Target, the DUF6385 domain-containing protein from Fonticella tunisiensis: MITVKFNNPIDEIAVAATINVEFQEQTFVLPIPGTATTPSIDASKLVKGTFFVKNTGAIPITATLEVSGDGISWVPDTVKNVPAGNVEVLVPIMYGKYYHVVCTAGGVGNATIIFSYQIYS

Starting minibinder: QEVPEAEVRITNLPRAQARRDYPRLAAEFRRRAESLPGAASINGRMREDPDGRASISFRLRRLN

In silico complex, binder last:
């Protein structure tokens, strides 16, 4: 917390210029019976964030980050192939209000998707 | 309808303890989520206050 006191003009004011940074993390454990999609993530208050896709299954998966302005119509942003046991990072190229991750596999796959981000609170 | 499977809220921790505890709790919630049938989500939060205190929360929900 930063406290500013002005004698000219005088007030001892606790300036609430404290930047409260809140770390948030949304994790989706996602079985992929051919295809599965995470719930949408509201990024409207996002400061910064990173998507991690862990392939927790035994077969390769394809992870596609999609972006939306309205939560209804989606556009692909970035795509990664994720070998079994590997982790890949999806970094948005485009800003949008909503994101989700679509995972596809040539059989029954599994993934854990982690979105780690910061917001001002 | 979705009902929380588990949640925890811990307040008024020293910041250093919260930074140590958060990743351990996150891993525990992930293991629990992975043991559930079907899809699940975990919301995790760590808030650091200006006075050097912190709070942690986790909420595990089944999806669908």
């Amino acid at each position: 917390m930063i406290t500013v006191k002005f004698n000219n003009p005088i007030d001892e004011i606790a300036v609430a210029a404290t930047i409260n940074v809140e770390f948030q993390e949304q994790t989706f454990v996602l079985p992929i019976p051919g295809t599965a999609t995470t719930p949408s993530i509201d990024a409207s208050k996002l400061v910064k964030g990173t998507f991690f896709v862990k392939n927790t299954g035994a077969i390769p998966i394809t992870a596609t980050l999609e972006v939306s302005g309205d939560g209804i119509s989606w556009v692909p942003d970035t795509v990664k192939n994720v070998p079994a046991g590997n982790v890949e990072v999806l970094v948005p190229i485009m800003y949008g209000k909503y994101y989700h991750v679509v995972c596809t596999a040539g059989g029954v796959g599994n993934a854990t998707i982690i979105f780690s981000y910061q917001i001002y609170s | 309808q979705e009902v929380p499977e588990a949640e925890v809220r811990i307040t008024n921790l020293p910041r250093a303890q919260a930074r140590r505890d958060y990743p351990r709790l996150a891993a525990e919630f992930r293991r629990r989520a992975e043991s559930l049938p079907g899809a699940a989500s975990i919301n995790g939060r760590m808030r650091e206050d200006p006075d050097g205190r912190a709070s942690i929360s986790f909420r595990l929900r089944r999806l669908n």

All structures and binding effects here are computed, not measured.

## Round 1: positions 31, 39 and 41

The binder gets alanine in place of Arg31, proline in place of Ala39 and glycine in place of Ser41. Helix residue Arg31 has no steady target contact, loop residue Ala39 grazes target Val29, Leu30 and Pro31, and Ser41, on the second strand, rests against target Phe28.

I'd call these swaps neutral for predicted binding, so the starting design remains the reference, meaning the best design so far. Proline settles against target Pro31, but glycine only brushes target Phe28, and binder Glu34 loses its hydrogen bond to target Thr112. Gains and losses may cancel.

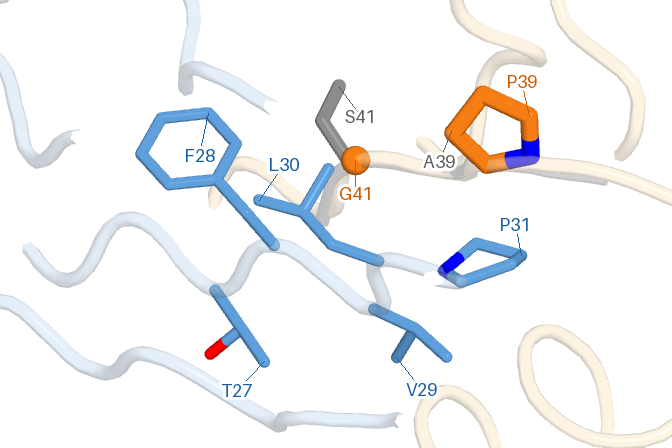
Proline in place of Ala39 and glycine in place of Ser41, with old side chains gray, new ones orange and target Thr27 through Pro31 blue. Dashes in these pictures mark polar contacts in a single prediction; the discussion ignores those that don't recur across predictions.

## Round 2: positions 22, 44 and 48

Phenylalanine goes in place of Tyr22, alanine in place of Gly44 and glutamine in place of Glu48. From the helix, Tyr22 touches target Phe23 and hydrogen-bonds to target Glu25. On the second strand, Gly44 pairs backbones with target Glu25, and Glu48 skims target Asn20 and Val21.

With these swaps, the predicted strength of the interaction is essentially undisturbed. The pose shifts and the tyrosine's hydrogen bond disappears, perhaps offset by alanine's packing against target Glu25.

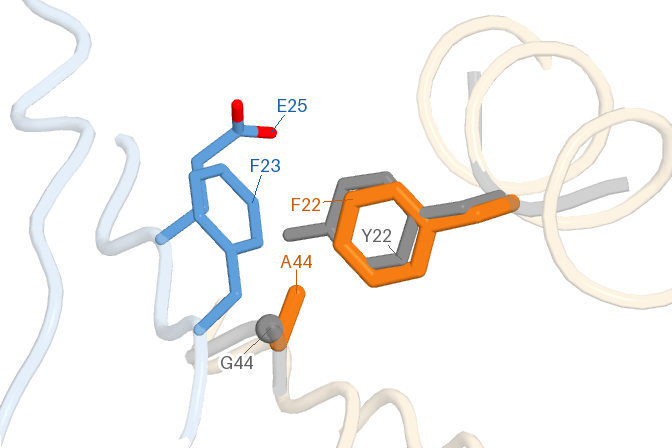
Alanine in place of Gly44 and phenylalanine in place of Tyr22, beside target Phe23 and Glu25.

## Round 3: positions 30, 34 and 63

Next come lysine in place of Arg30, arginine in place of Glu34 and alanine in place of Leu63. On the helix, Arg30 contacts target Thr27, while Glu34 meets target Val29 and Thr112. Loop residue Leu63 leans on target Pro39.

This variant's predicted affinity falls sharply. No reliable pose emerges, so new contacts are unknown. Reversing the charge at position 34 is one plausible cause.

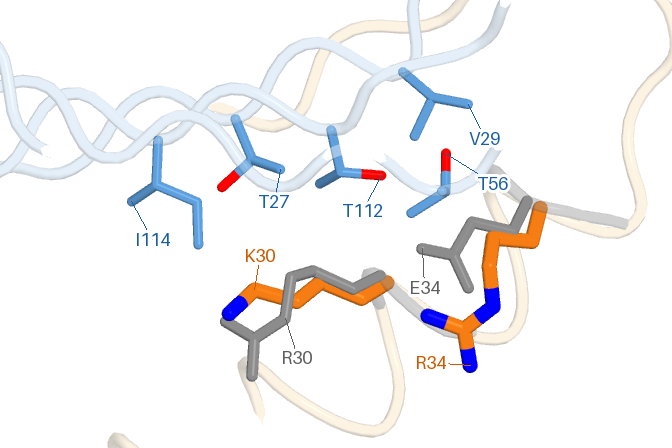
Lysine in place of Arg30 and arginine in place of Glu34, near target Thr27, Val29 and Thr112.

## Round 4: positions 39 and 45

Asparagine goes in place of the lightly engaged Ala39, and histidine in place of Arg45, a strand residue that salt-bridges to target Glu22 and touches target Gln24.

This variant is predicted to bind less tightly than the reference. Asparagine reaches target Pro31, and histidine hydrogen-bonds to target Glu22. Histidine is mostly uncharged, so the missing salt bridge may explain the decline.

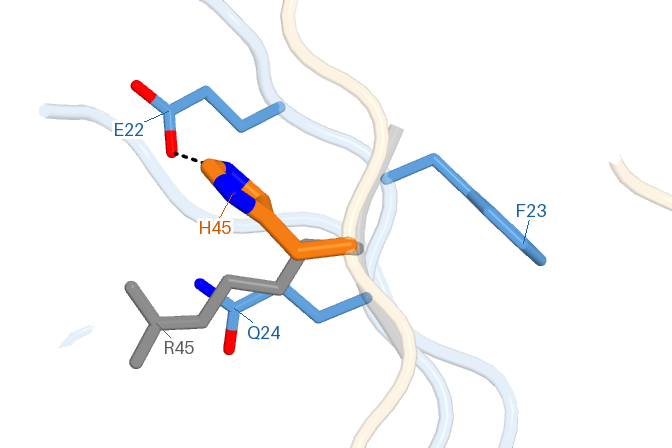
Histidine in place of Arg45, with target Glu22, Phe23 and Gln24.

## Round 5: positions 39 and 63

Two loop residues change: valine in place of Ala39, which skims target Val29 through Pro31, and tyrosine in place of Leu63, which contacts target Pro39.

I'd call this pair a heavy loser for predicted binding. Its placement is uncertain. Either larger side chain might crowd the interface.

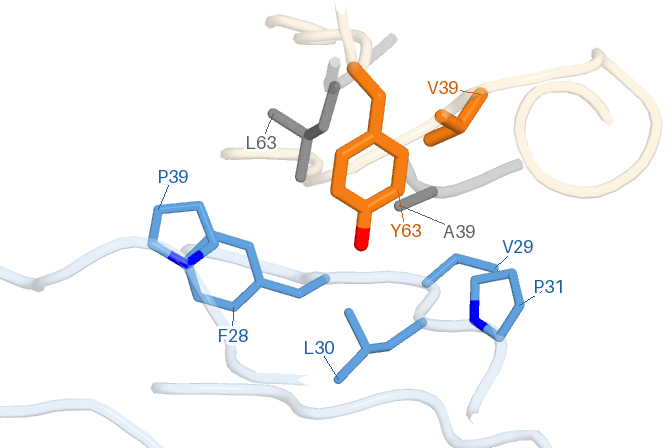
Tyrosine in place of Leu63 and valine in place of Ala39, overlaid on the earlier pose near target Phe28, Pro31 and Pro39.

## Round 6: positions 22, 40 and 42

This round puts phenylalanine in place of Tyr22, methionine in place of Ala40 and valine in place of Ile42. Tyr22 touches target Phe23 and Glu25, while strand residues Ala40 and Ile42 form backbone hydrogen bonds with target Val29 and Thr27, respectively.

Due to these swaps, the modelled interaction is reinforced, and all three enter the reference. Both backbone pairings persist, and two salt bridges appear: binder Arg30 to target Glu25, and binder Glu34 to target Lys54. The smaller valine may let the helix settle differently, though no swap can be credited alone.

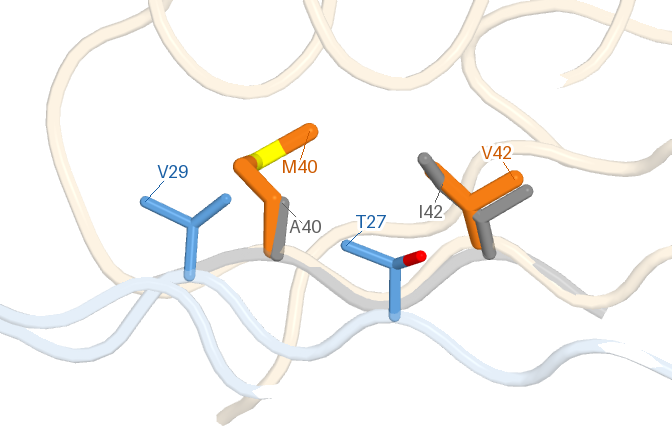
Valine in place of Ile42 and methionine in place of Ala40, by target Thr27 and Val29, with the old binder overlaid on the new pose.

## Round 7: positions 38 and 48

Glutamine goes in place of Gly38, a loop residue grazing target Val29 and Pro31, and phenylalanine in place of Glu48, which now rests on target Phe23.

The variant's computed affinity decreases. Both positions keep their contacts, which leaves the loss unexplained.

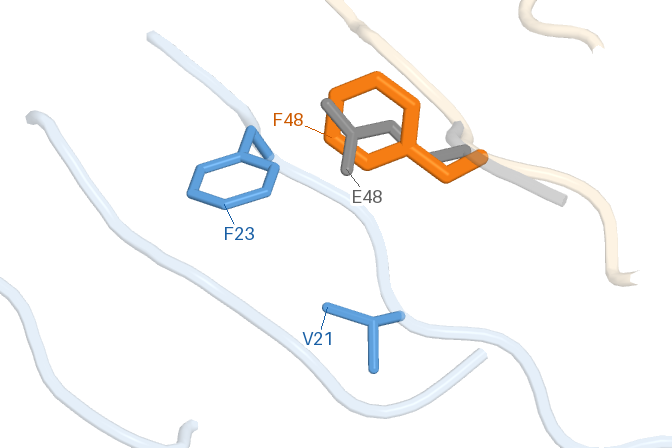
Phenylalanine in place of Glu48, beside target Val21 and Phe23.

## Round 8: positions 3, 25 and 40

The swaps are glutamate in place of Val3, alanine in place of Leu25 and glycine in place of Met40. Only Met40 steadily engages the target, pairing backbones with its Val29.

This variant is expected to bind less tightly than the reference. The pairing survives, but the pose shifts. Flexible glycine may loosen the strand, or losing leucine may weaken the helix's support.

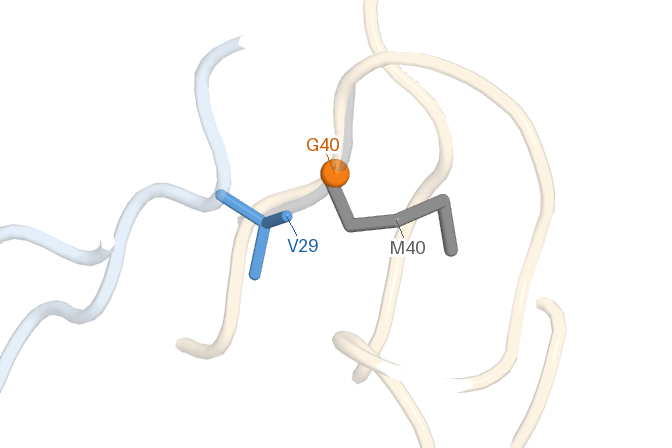
Glycine in place of Met40, opposite target Val29.

## Round 9: positions 32 and 63

Glutamate goes in place of Arg32, a helix residue without a steady target partner, and phenylalanine in place of Leu63, the neighbor of target Pro39.

I'd call this pair neutral for predicted binding, and neither swap is kept. The ring spreads across target Phe28, Leu30 and Pro39, so wider contact need not mean a better design.

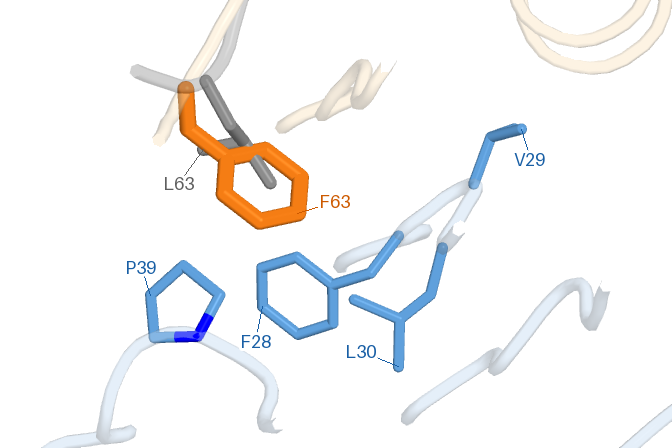
Phenylalanine in place of Leu63, with target Phe28, Leu30 and Pro39.

## Round 10: positions 5 and 43

Leucine goes in place of both Glu5 and Asn43. Glu5, on the first strand, has no lasting target contact, while Asn43, on the second, just reaches target Glu25 and Gln26.

Due to these swaps, the predicted interaction is strengthened, and both join the reference. Leu43 now lies against target Gln26, while Leu5 stays out of the interface. Leucine suits strands better than asparagine and can cover glutamine's methylene groups, which may explain the gain, although Leu5 could help indirectly.

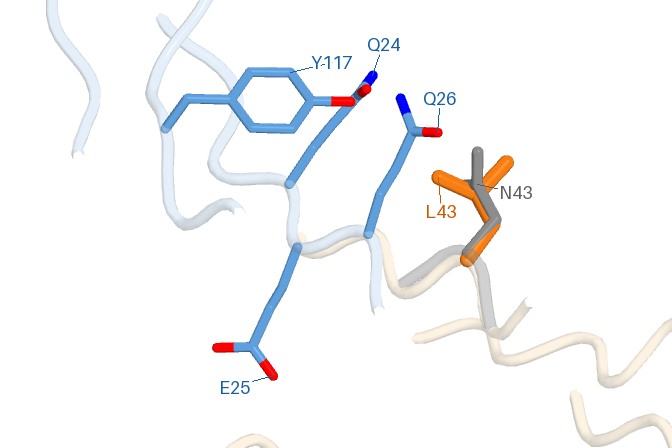
Leucine in place of Asn43, near target Gln24, Gln26 and Tyr117.

## Round 11: positions 22 and 39

Methionine goes in place of Phe22, which leans on target Glu25, and arginine in place of Ala39, at the edge of target Val29 through Pro31.

Predicted affinity drops steeply, with no dependable pose. Losing the rigid ring or forcing a long, charged side chain beside a nonpolar patch could be responsible.

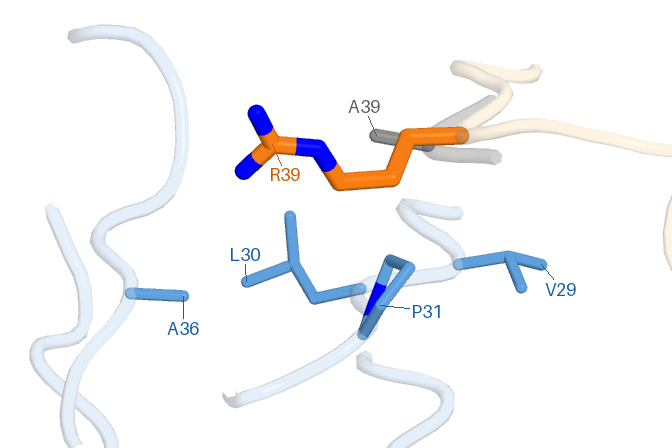
Arginine in place of Ala39, overlaid on the earlier pose near target Val29 through Pro31.

## Round 12: positions 41 and 46

Glycine goes in place of Ser41, which touches target Phe28, and leucine in place of Met46, which meets target Phe23 through both backbone and side chain.

This variant is predicted to bind far less tightly than the reference, and cannot be placed reliably. Glycine was tolerated in round 1, so any cost from a floppier strand seems to depend on the surrounding sequence.

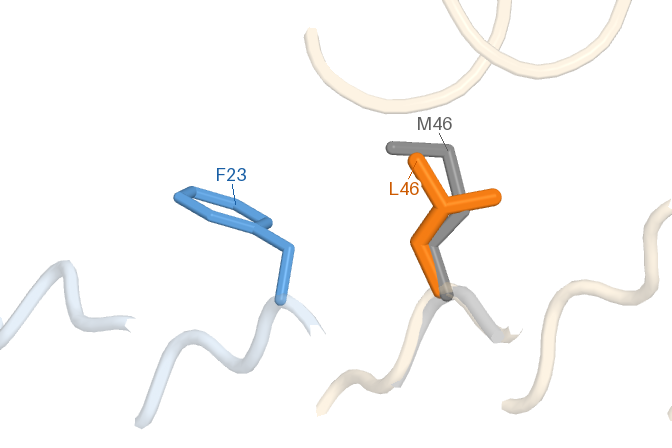
Leucine in place of Met46, overlaid on the earlier pose beside target Phe23.

## Round 13: positions 39 and 44

Proline goes in place of Ala39, which brushes target Val29 through Pro31, and alanine in place of Gly44, the backbone partner of target Glu25.

I'd call this combination a big loser for predicted binding. The backbone pairing holds, but the binder shifts, parting its Phe22 from target Glu25 and its Glu34 from target Lys54. Both swaps appeared in neutral variants of the starting design, suggesting that the present fit is less forgiving.

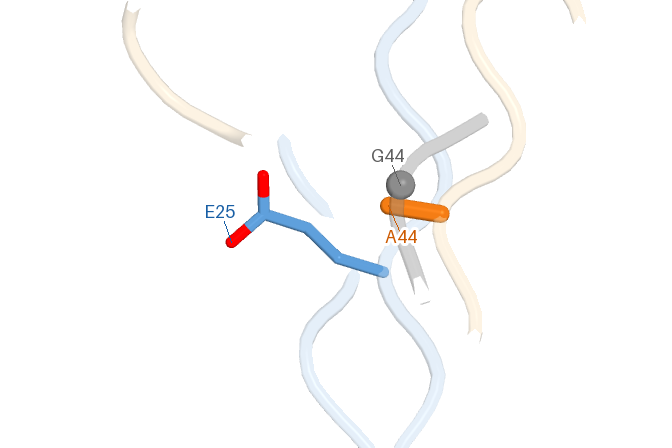
Alanine in place of Gly44, opposite target Glu25.

## Round 14: positions 26, 33 and 34

The helix takes methionine in place of Ala26, isoleucine in place of Ala33 and aspartate in place of Glu34. The alanines graze target Glu25 and Val29, respectively. Glu34 touches target Val29, hydrogen-bonds to target Thr112 and salt-bridges to target Lys54.

Due to these swaps, the modelled interaction is severely undermined. Both larger residues gain packing, but aspartate makes neither polar link. One methylene shorter than glutamate, it probably cannot reach.

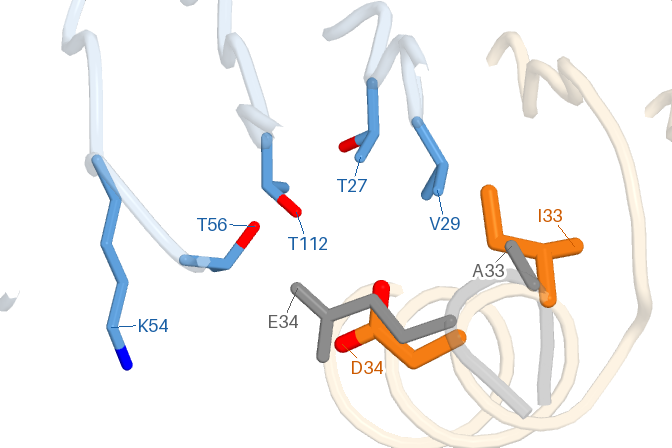
Aspartate in place of Glu34 and isoleucine in place of Ala33, near target Val29, Lys54 and Thr112.

## Round 15: positions 3 and 46

Proline goes in place of Val3, a loop residue off the interface, and leucine in place of Met46, the partner of target Phe23.

Predicted affinity is roughly maintained, and the reference stands. Leucine reproduces methionine's backbone bond and packing, so it is unlikely to explain round 12 by itself.

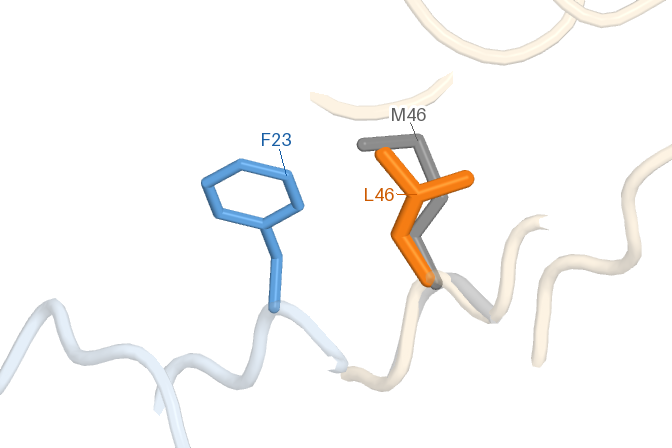
Leucine in place of Met46, against target Phe23.

## Round 16: positions 39 and 42

Arginine goes in place of the lightly touching Ala39, and alanine in place of Val42, whose backbone and side chain both engage target Thr27.

This variant is expected to bind much less tightly than the reference, and its pose is unresolved. Alanine may leave a gap, but Arg39, shared with round 11, is also suspect.

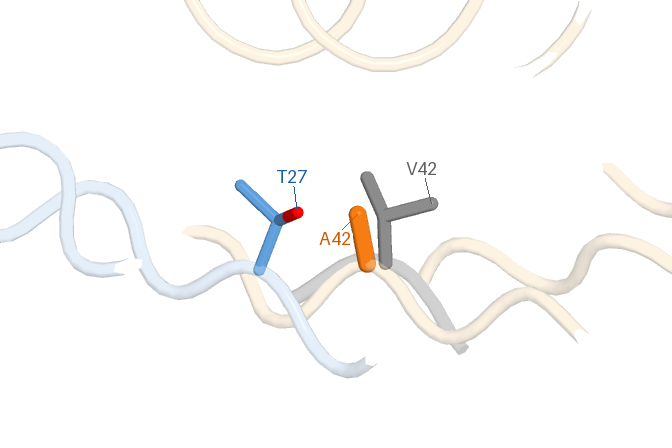
Alanine in place of Val42, overlaid on the earlier pose beside target Thr27.

## Round 17: positions 30, 39 and 42

Glutamine goes in place of both Arg30 and Val42, and threonine in place of Ala39. Arg30 salt-bridges to target Glu25 and lies across target Thr27, Thr112 and Ile114, though near the like-charged target Lys54. Val42 also covers target Thr27, while Ala39 makes only glancing contact.

I'd call this set a major loser for predicted binding. No trustworthy pose results. Removing the charge and putting a polar group at position 42 could both hurt.

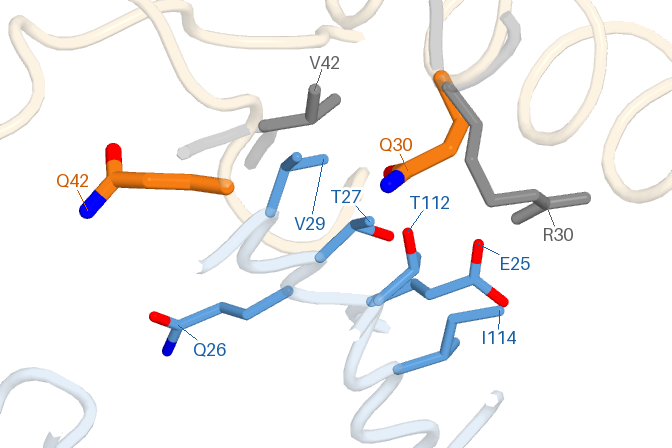
Glutamine in place of Arg30 and Val42, overlaid on the earlier pose near target Glu25, Thr27 and Ile114.

## Round 18: positions 42, 43 and 47

The second strand takes tyrosine in place of Val42, asparagine in place of Leu43 and histidine in place of Arg47. Val42 and Leu43 contact target Thr27 and Gln26, respectively, and Arg47 skims target Glu22 and Ser121.

Due to these swaps, the predicted interaction is greatly weakened, leaving no clear pose. Tyrosine may be too bulky here, and asparagine undoes part of round 10.

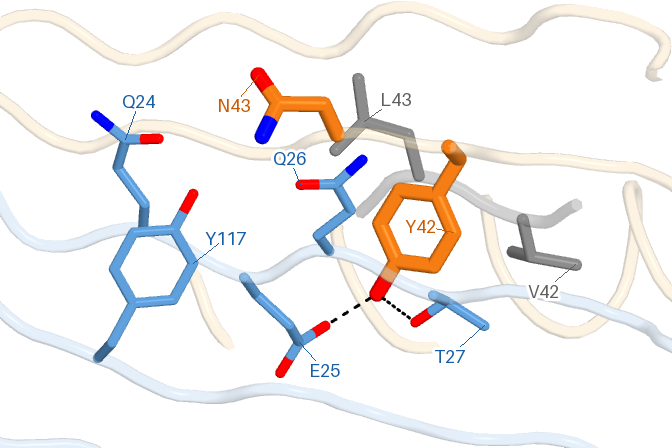
Tyrosine in place of Val42 and asparagine in place of Leu43, with target Gln26, Thr27 and Tyr117.

## Round 19: positions 39 and 61

Proline goes in place of Ala39, beside target Val29 through Pro31, and histidine in place of Arg61, a third-strand residue with no steady target contact.

Computed affinity decreases sharply, and the pose is too uncertain to explain why. As in round 13, proline may constrain the loop in a way the starting design could absorb.

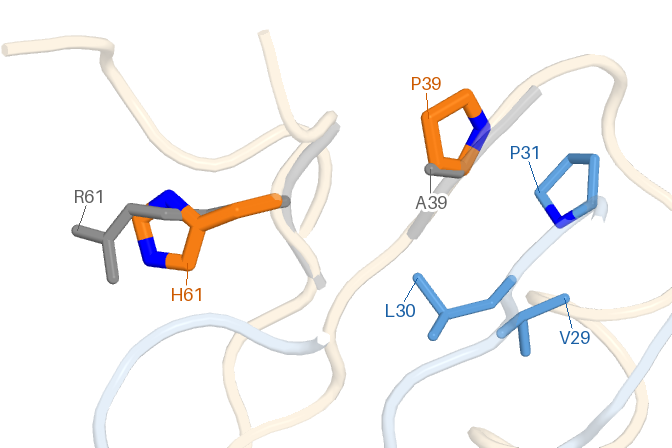
Proline in place of Ala39 and histidine in place of Arg61, overlaid on the earlier pose with target Val29 through Pro31.

## What the predictions favor

The best design comes from round 10 and is predicted to bind far better than the start. It carries Leu5, Phe22, Met40, Val42 and Leu43.

Final sequence: QEVPLAEVRITNLPRAQARRDFPRLAAEFRRRAESLPGAMSVLGRMREDPDGRASISFRLRRLN

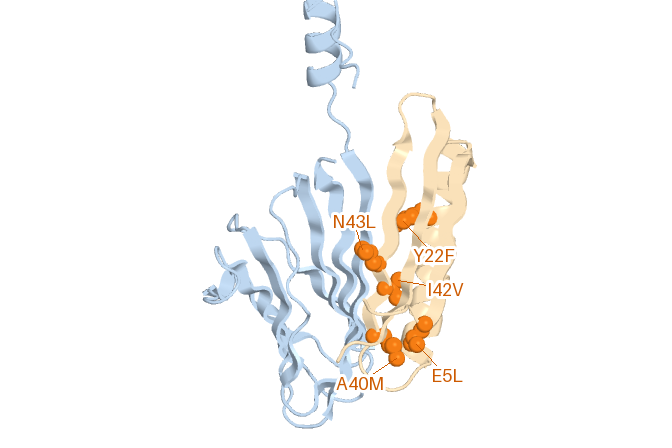
The final complex, with the target pale blue, the binder pale orange and side chains changed from the start as orange spheres.

The predictions favor a binder strand running antiparallel to the target's own, with binder Met40, Val42, Gly44 and Met46 pairing backbones with target Val29, Thr27, Glu25 and Phe23, respectively. Along the binder strand, they favor compact, nonpolar valine at 42, leucine at 43 against target Gln26, and methionine or leucine at 46. Binder Ser41 and Arg45 add contacts with target Phe28 and Gln24.

On the binder's helix, they favor long, charged side chains: Arg30 for target Glu25, and Glu34 for target Lys54 and Thr112. An aromatic ring at binder position 22 and leucine or phenylalanine at 63 complete the interface.

The predictions argue against shortening or reversing the charge of binder Glu34, putting tiny, polar or bulky residues at 42, and adding glycines to the improved strand. Binder Ala39 also looks best left alone, since every variant replacing it after round 1 fares worse. These swaps all came in combinations, so each warning is an inference, and a swap tolerated in one design needs checking again in the next.